# Fitting an antibody to a charged patch on an ExeA-like protein

Two short helices and the loop between them formed most of the surface that this antibody Fv covered on its target, an ExeA-like protein from Pseudomonadota. Acidic and basic side chains sat close together there, with a few nonpolar ones among them.

Target sequence: MLIGYLTGEKPVSAELVESVLSRQLDDLEPTLTRHGYRIKDLVEQFDAKPTEIKALFSNALDPVRAAELRDKMLAAGLPI

Starting design: VH: QITLKESGPTLVKPTQTLTLTCTFSGFSLTTKGVAVSWIRQPPGKALEWLASIYSDDRKYYNPSLKSRLTVTKDTSKNQVVLTMTNMDPVDTATYYCARLYRHRADYWGQGTLVTVSS VL: DIQMTQSPSSLSTSVGDRVTITCRASQDIMFYLAWYQQKPGKAPKLLIYDATSLQSGVASRFSGSGSGTDFTFTISSLQPEDVATYFCQQFADDLDTFGQGTKLEIK

Computed backbone of the complex, before any changes:
Amino acid sequence: MLIGYLTGEKPVSAELVESVLSRQLDDLEPTLTRHGYRIKDLVEQFDAKPTEIKALFSNALDPVRAAELRDKMLAAGLPI
Amino acid sequence: QITLKESGPTLVKPTQTLTLTCTFSGFSLTTKGVAVSWIRQPPGKALEWLASIYSDDRKYYNPSLKSRLTVTKDTSKNQVVLTMTNMDPVDTATYYCARLYRHRADYWGQGTLVTVSS
Amino acid sequence: DIQMTQSPSSLSTSVGDRVTITCRASQDIMFYLAWYQQKPGKAPKLLIYDATSLQSGVASRFSGSGSGTDFTFTISSLQPEDVATYFCQQFADDLDTFGQGTKLEIK
Repeated sequence: MLIGYLTGEKPVSAELVESVLSRQLDDLEPTLTRHGYRIKDLVEQFDAKPTEIKALFSNALDPVRAAELRDKMLAAGLPI
Repeated sequence: QITLKESGPTLVKPTQTLTLTCTFSGFSLTTKGVAVSWIRQPPGKALEWLASIYSDDRKYYNPSLKSRLTVTKDTSKNQVVLTMTNMDPVDTATYYCARLYRHRADYWGQGTLVTVSS
Repeated sequence: DIQMTQSPSSLSTSVGDRVTITCRASQDIMFYLAWYQQKPGKAPKLLIYDATSLQSGVASRFSGSGSGTDFTFTISSLQPEDVATYFCQQFADDLDTFGQGTKLEIK
């Protein structure tokens, strides 16, 4: 995890880690787009419906399903 | 050689429950992203999607029929089962199962005509 | 729910003519649309997937175009064996909705 490097040599607090992770997850679509992930790639890789991915990006997806998809993306090593 | 075949009763009385089995070969319902769909077609009318079941056990149902439909799978037998309760003469149709993969129904069974009549 | 409106409902034309059938989605479905051919007494056959891609083993006179909400299916030169009903199907949401169908006949 790179969060410790963001604050230099000081120990990283739990609040700082949670803040950075929360902000990274809020930037989901811009981050994935920047790294070349298109909606069709996410649909295929994560067995999602196209409208689910669109809803995830607009924060309109059911929270349980949204968490499932974000967790699968993190587990697969996507840069989020 | 991917094949699918529908089986079950061809005559059902009103109010009875219809149970149809789709038996398939040439693919496994354990493969990522694969599903089996049930579709019906009343004589001379349009195709109507009923339900789909995916390899990860996600199930989707036509909302106008959802209270009457149940779809299950047995991956060891290469079977998918559709149950439709409270049958009515308007449910008379040919019932198909099809393989769904990568947003297309690329292989279909031959269909089975189910007549709902006294 | 995504509604699919297919037109025309029926079409009669001559061998060798260009045939055009359209599907309109009630909301953006990107390219997640397939076209099927169905002959009487038979199951549908997949012709086009992802709006524009030709299924393996399908004749090149069949093509699809469009994206978003407006989609077109074309037969470049109608053959006698193309007499059938044609359907579109969308795969963008949880419901895999079909169009109403277009019955194609030869004059």

All structures and outcomes described here were predicted by computer, and none was measured in an experiment. Antibody residues are marked VH or VL, and numbering is sequential along each chain. Each round edited the parent sequence, meaning the best design up to that point.

## The charged side chains and the central loop

Round 1 combined VH R102D with VL D96K, and the variant ranked lower than the starting design. VH Arg102 had formed a salt bridge with target Glu44, and VL Asp96 another with target Lys49. The variant could not be placed reliably, but both reversals probably set like charges against each other. The parent sequence stayed as it was.

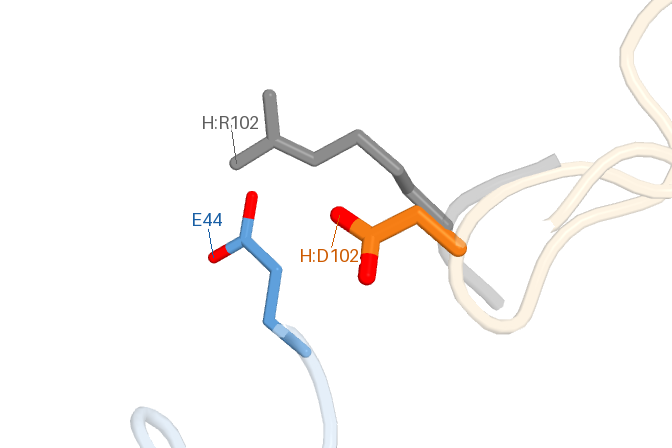
VH R102D laid onto the parent's pose near target Glu44, with the old side chain gray, the new one orange and the target blue. Only one of the repeated predictions is pictured each time, with dashes for its possible hydrogen bonds; a bond that most other predictions lack is treated as absent in the text.

Round 2 paired VH K32F with VH Y60F and gave a better predicted binder. In CDR-H1, VH Lys32 had hydrogen-bonded to the backbone of target Gln45 and rested against Asp47. Phenylalanine gave up that bond and lay along Gln45, Phe46 and Asp47. VH residue 60 met target Lys49 with or without its hydroxyl, while VL Asp96 lost its salt bridge. Broader packing may have outweighed the lost polar contacts, though neither edit was tested alone. Both were carried forward.

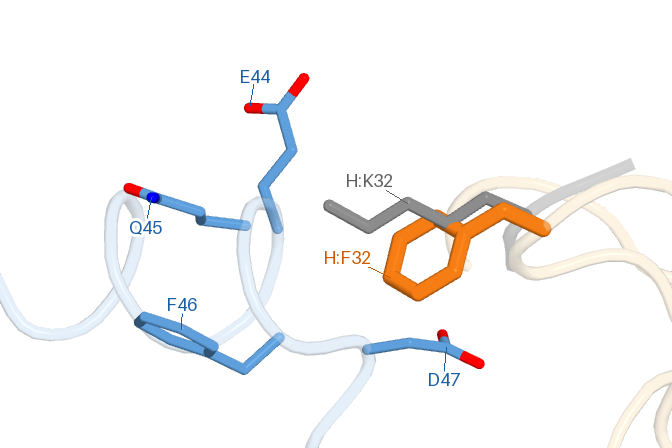
VH K32F beside target Glu44, Gln45, Phe46 and Asp47.

In round 3, VH F32R and VH F60Y ranked far lower than the new parent sequence. A flexible, charged side chain replaced the ring lying along target Gln45 to Asp47, and the hydroxyl returned near target Lys49. No dependable structure emerged, so lost ring packing was only a plausible cause.

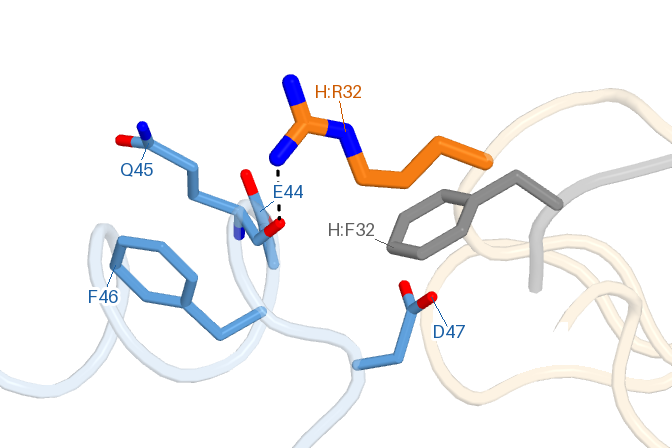
VH F32R with target Glu44 through Asp47.

Round 4 tried VL D28E and VL D93N, which were predicted to weaken binding greatly. VL Asp28 had paired with target Lys54, and VL Asp93 had sat against target Thr51. One edit lengthened an acid and the other neutralized one. With the variant's placement uncertain, the contacts did not explain why such mild changes cost so much.

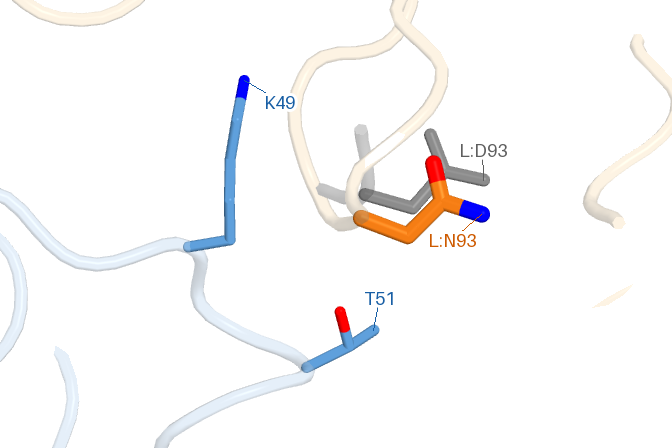
VL D93N near target Lys49 and Thr51.

VH F32L and VH G33T, in round 5, made a much poorer predicted binder. Leucine kept the nonpolar character of VH Phe32 without its flat face, and threonine added a branched side chain where VH Gly33 had just grazed target Asp47. Either could have disturbed the fit of CDR-H1, but the modelling gave no trustworthy arrangement to inspect.

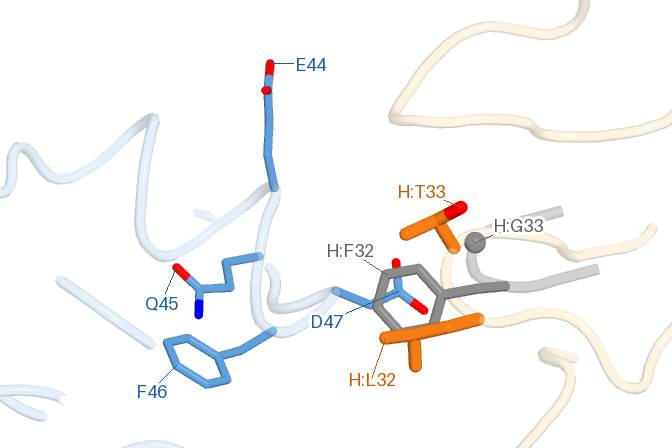
VH F32L and G33T alongside target Glu44 through Asp47.

Round 6 introduced VH G33R and VL F91Y, and the pair ranked higher. Where glycine had offered almost nothing, VH Arg33 formed a salt bridge with target Glu44, hydrogen-bonded to its backbone and leaned on Asp47. VL Tyr91, like the phenylalanine before it, made only glancing contact.

Nearby, VH His103 gained hydrogen bonds to target Asp47 and the Ala48 backbone, while VH Phe32 lost its packing with target Gln45 and VH Tyr54 its bond to target Lys49. A long, positive side chain reaching two acidic residues seemed the likeliest benefit, although the edits were not separated. Both joined the parent sequence.

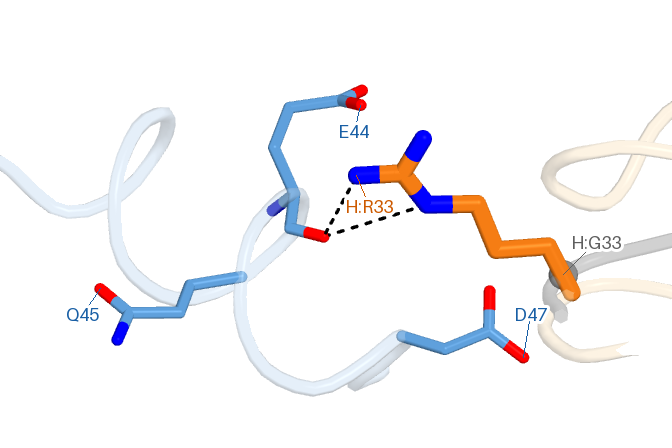
VH G33R with target Glu44, Gln45 and Asp47.

## The flanks, under CDR-H2 and CDR-L1

With VH F32P and VH R58Y, the round 7 variant was predicted to bind far worse. VH Phe32 had covered target Phe46 and Asp47. VH Arg58 had held Asp47 through a salt bridge and a bond to its backbone, despite lying near the target's positive Arg65. Proline removed the aromatic ring and restricted the backbone, while tyrosine removed the charge. Both might have loosened the hold on Asp47, but the new contacts remained unresolved.

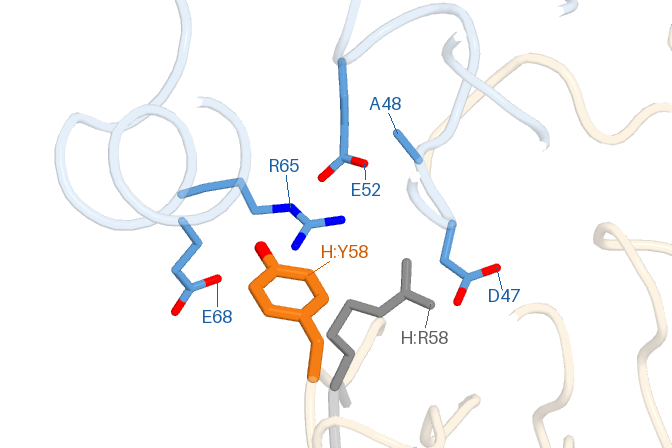
VH R58Y among target Asp47, Ala48, Glu52, Arg65 and Glu68.

Round 8 made a single edit, VL M30Y, which ranked lower. The methionine had nestled against target Ile39 and Lys54. Tyrosine met target Pro50 instead, and VL Ala92 lost its own contact with that proline. A slender, flexible side chain apparently suited this spot better than a rigid ring.

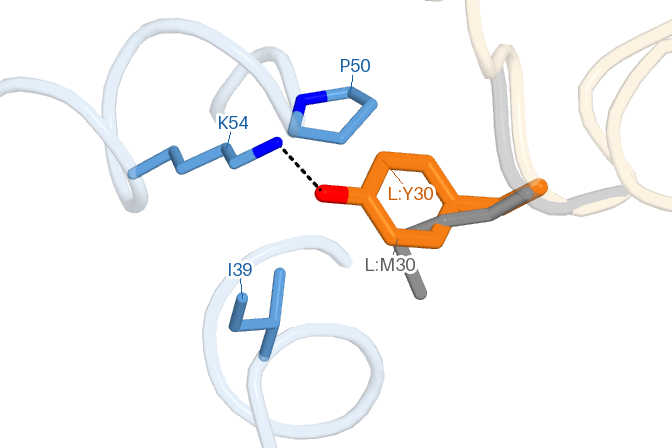
VL M30Y near target Ile39, Pro50 and Lys54.

Round 9 combined VH R58Y with VH F60D, and predicted binding weakened sharply. VH Arg58's salt bridge to target Asp47 was again removed, and an acid replaced a ring that had only brushed target Lys49. Aspartate might in principle have paired with that lysine, but no credible complex supported the idea. The edit shared with round 7 cast suspicion on losing the arginine, without isolating it.

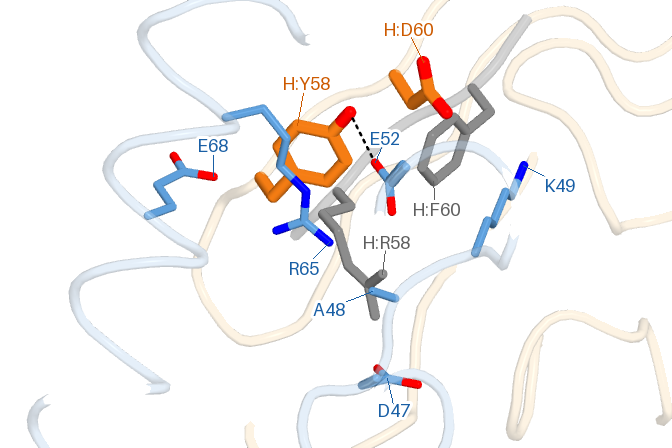
VH R58Y and F60D with target residues including Asp47, Lys49 and Arg65.

## From target Glu44 to Lys54

VL D94Y, alone in round 10, was predicted to strengthen binding. In CDR-L3, the aspartate had scarcely reached target Lys49 and Thr51, and in the starting design it had sat near the like-charged Glu52. Tyrosine packed against Lys49 and Glu52 and hydrogen-bonded to the latter, so its ring and hydroxyl both seemed useful. The VL Tyr91 backbone also gained a bond to target Lys49, and VL Asp93 one to target Thr51, although VL Ala92 lost its packing with target Pro50. The edit was kept.

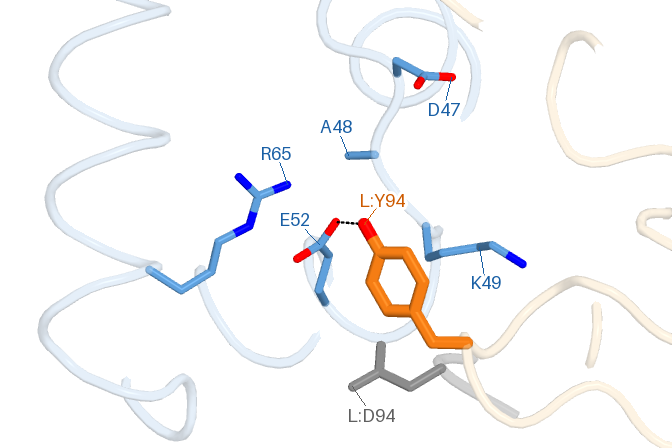
VL D94Y with target Asp47, Ala48, Lys49, Glu52 and Arg65.

Round 11 changed CDR-H3 with VH R102H and VH R104W, and it ranked far lower. VH His102 still touched target Glu44 but lacked the arginine's salt bridge. VH residue 104 had no consistent target contact in either form. The missing charge pair was the visible loss, though tryptophan could also have altered the loop's shape.

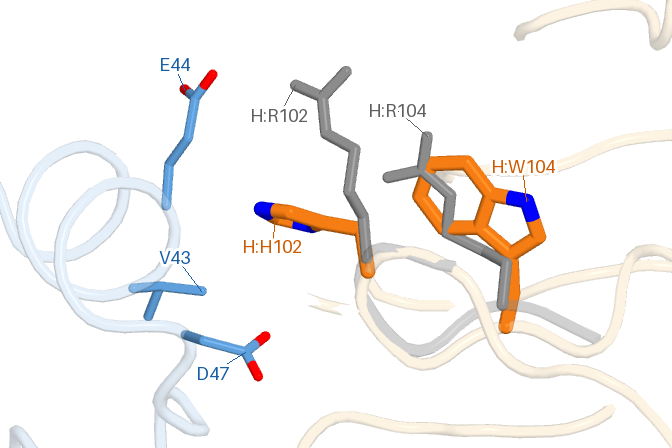
VH R102H and R104W with target Val43, Glu44 and Asp47.

In round 12, VH R33N with VL D28Q yielded a far poorer predicted binder. Each put a neutral amide in place of a salt-bridging side chain: VH Arg33 had paired with target Glu44, and VL Asp28 with target Lys54. The variant's binding geometry was unclear, but losing charge pairs on both sides of the site could have accounted for the drop.

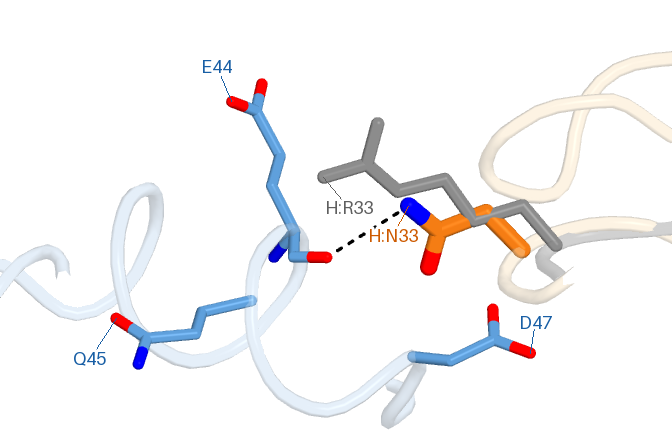
VH R33N beside target Glu44, Gln45 and Asp47.

Round 13 tested VL A92R by itself, and it ranked far below the parent sequence. VL Ala92 had hydrogen-bonded to target Thr51 through its backbone, which required a close approach. Arginine may have been too bulky for that fit, or repelled by nearby target Lys54. There was no reliable structure to distinguish these possibilities.

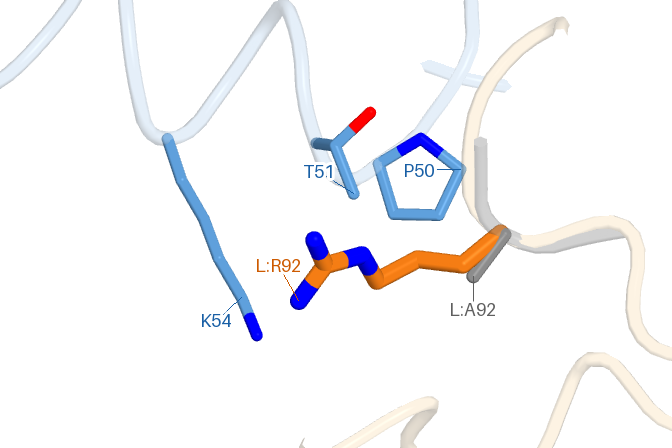
VL A92R laid onto the parent's pose near target Pro50, Thr51 and Lys54.

## The aromatic contacts around the central loop

VH F32K and VH R33I came together in round 14 and were predicted to bind much worse. VH Lys32 regained its bond to the backbone of target Gln45 but lacked the ring's contact with Phe46. VH Ile33 merely skimmed target Asp47, with none of arginine's bonds to Glu44, and VH His103 lost its hydrogen bond to Asp47. The recovered bond apparently could not offset these losses.

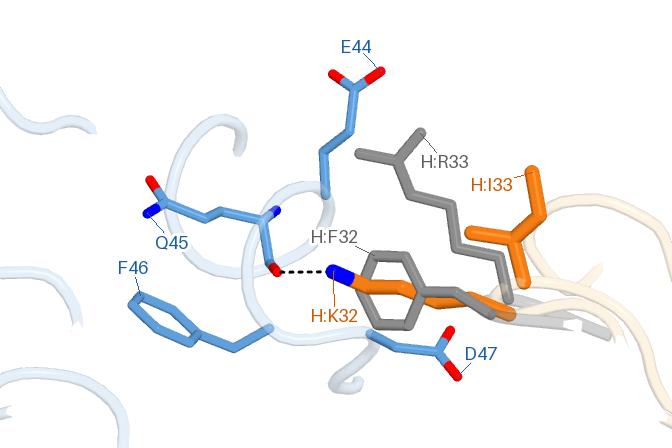
VH F32K and R33I along target Glu44 through Asp47.

Round 15, with VL Y32D and VL Y94H, ranked far lower. VL Tyr32 had covered target Val43 and Pro50, a nonpolar surface probably ill suited to aspartate. Histidine had less reach than VL Tyr94, which had bonded to target Glu52. The variant found no convincing position, and the share owed to each edit stayed unknown.

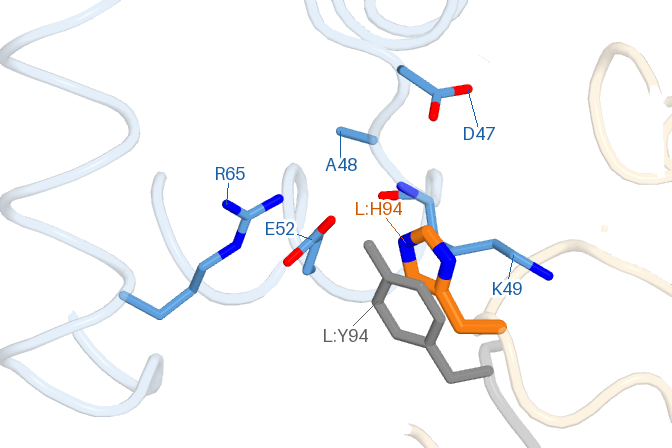
VL Y94H laid onto the parent's pose near target residues including Lys49 and Glu52.

Round 16 brought VH F32Y and VH R102Y, which greatly weakened predicted binding. VH Tyr32 kept the ring's packing and added hydrogen bonds to the target backbone from Gln45 to Asp47. However, VH Tyr102 only rested against target Glu44, and VH Arg33 also lost its salt bridge to that residue. Leaving Glu44 without its positive partners probably cost more than the new bonds returned.

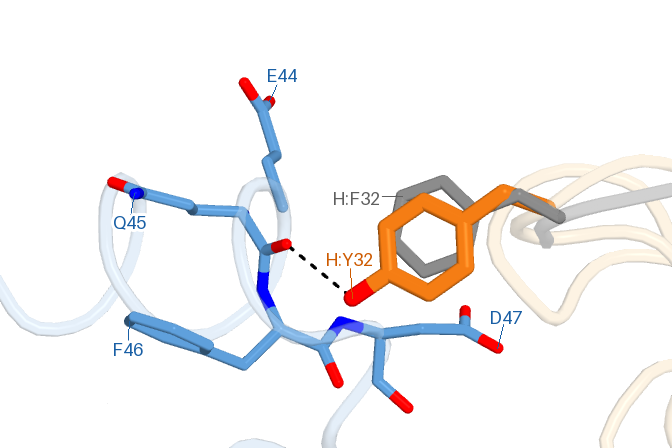
VH F32Y beside target Glu44, Gln45, Phe46 and Asp47.

## The whole interface

The best design overall came from round 10 and carried VH K32F, G33R and Y60F with VL F91Y and D94Y. It ranked far higher than the start, and its interface was predicted with moderate confidence.

Final design: VH: QITLKESGPTLVKPTQTLTLTCTFSGFSLTTFRVAVSWIRQPPGKALEWLASIYSDDRKFYNPSLKSRLTVTKDTSKNQVVLTMTNMDPVDTATYYCARLYRHRADYWGQGTLVTVSS VL: DIQMTQSPSSLSTSVGDRVTITCRASQDIMFYLAWYQQKPGKAPKLLIYDATSLQSGVASRFSGSGSGTDFTFTISSLQPEDVATYFCQQYADYLDTFGQGTKLEIK

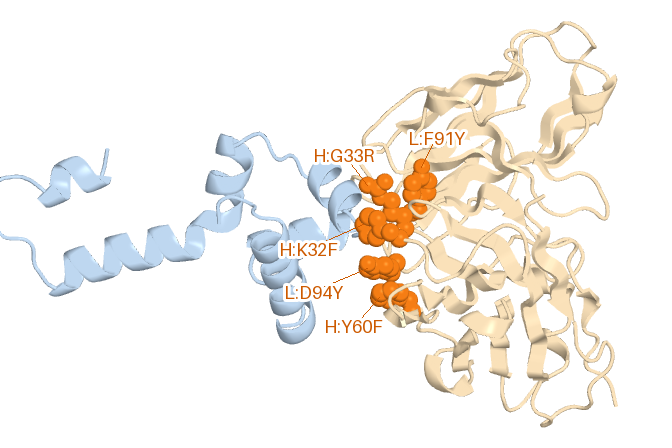
The final complex, with the target pale blue, the binder pale orange and side chains that differ from the start as orange spheres.

The predictions favored a binder that matched this target's charges locally. On the acidic side, that meant arginines at VH 33 and VH 102 for target Glu44, and at VH 58 for target Asp47, supported by VH His103. On the basic side, VL Asp28 faced target Lys54 and VL Asp96 faced target Lys49. Aromatic rings supplied the packing, with VH Phe32 over target Phe46 and Asp47, and VL Tyr32 over target Val43 and Pro50. These preferences were inferred from contacts and paired edits, so they remained tentative.

The single edits gave the clearest guidance: the predictions favored tyrosine at VL 94 to reach target Lys49 and Glu52, flexible methionine at VL 30 against target Ile39, and small alanine at VL 92 beside target Thr51. They disfavored variants that reversed or neutralized the salt bridges, stripped away the packing rings, or put a large, charged side chain where the two backbones met.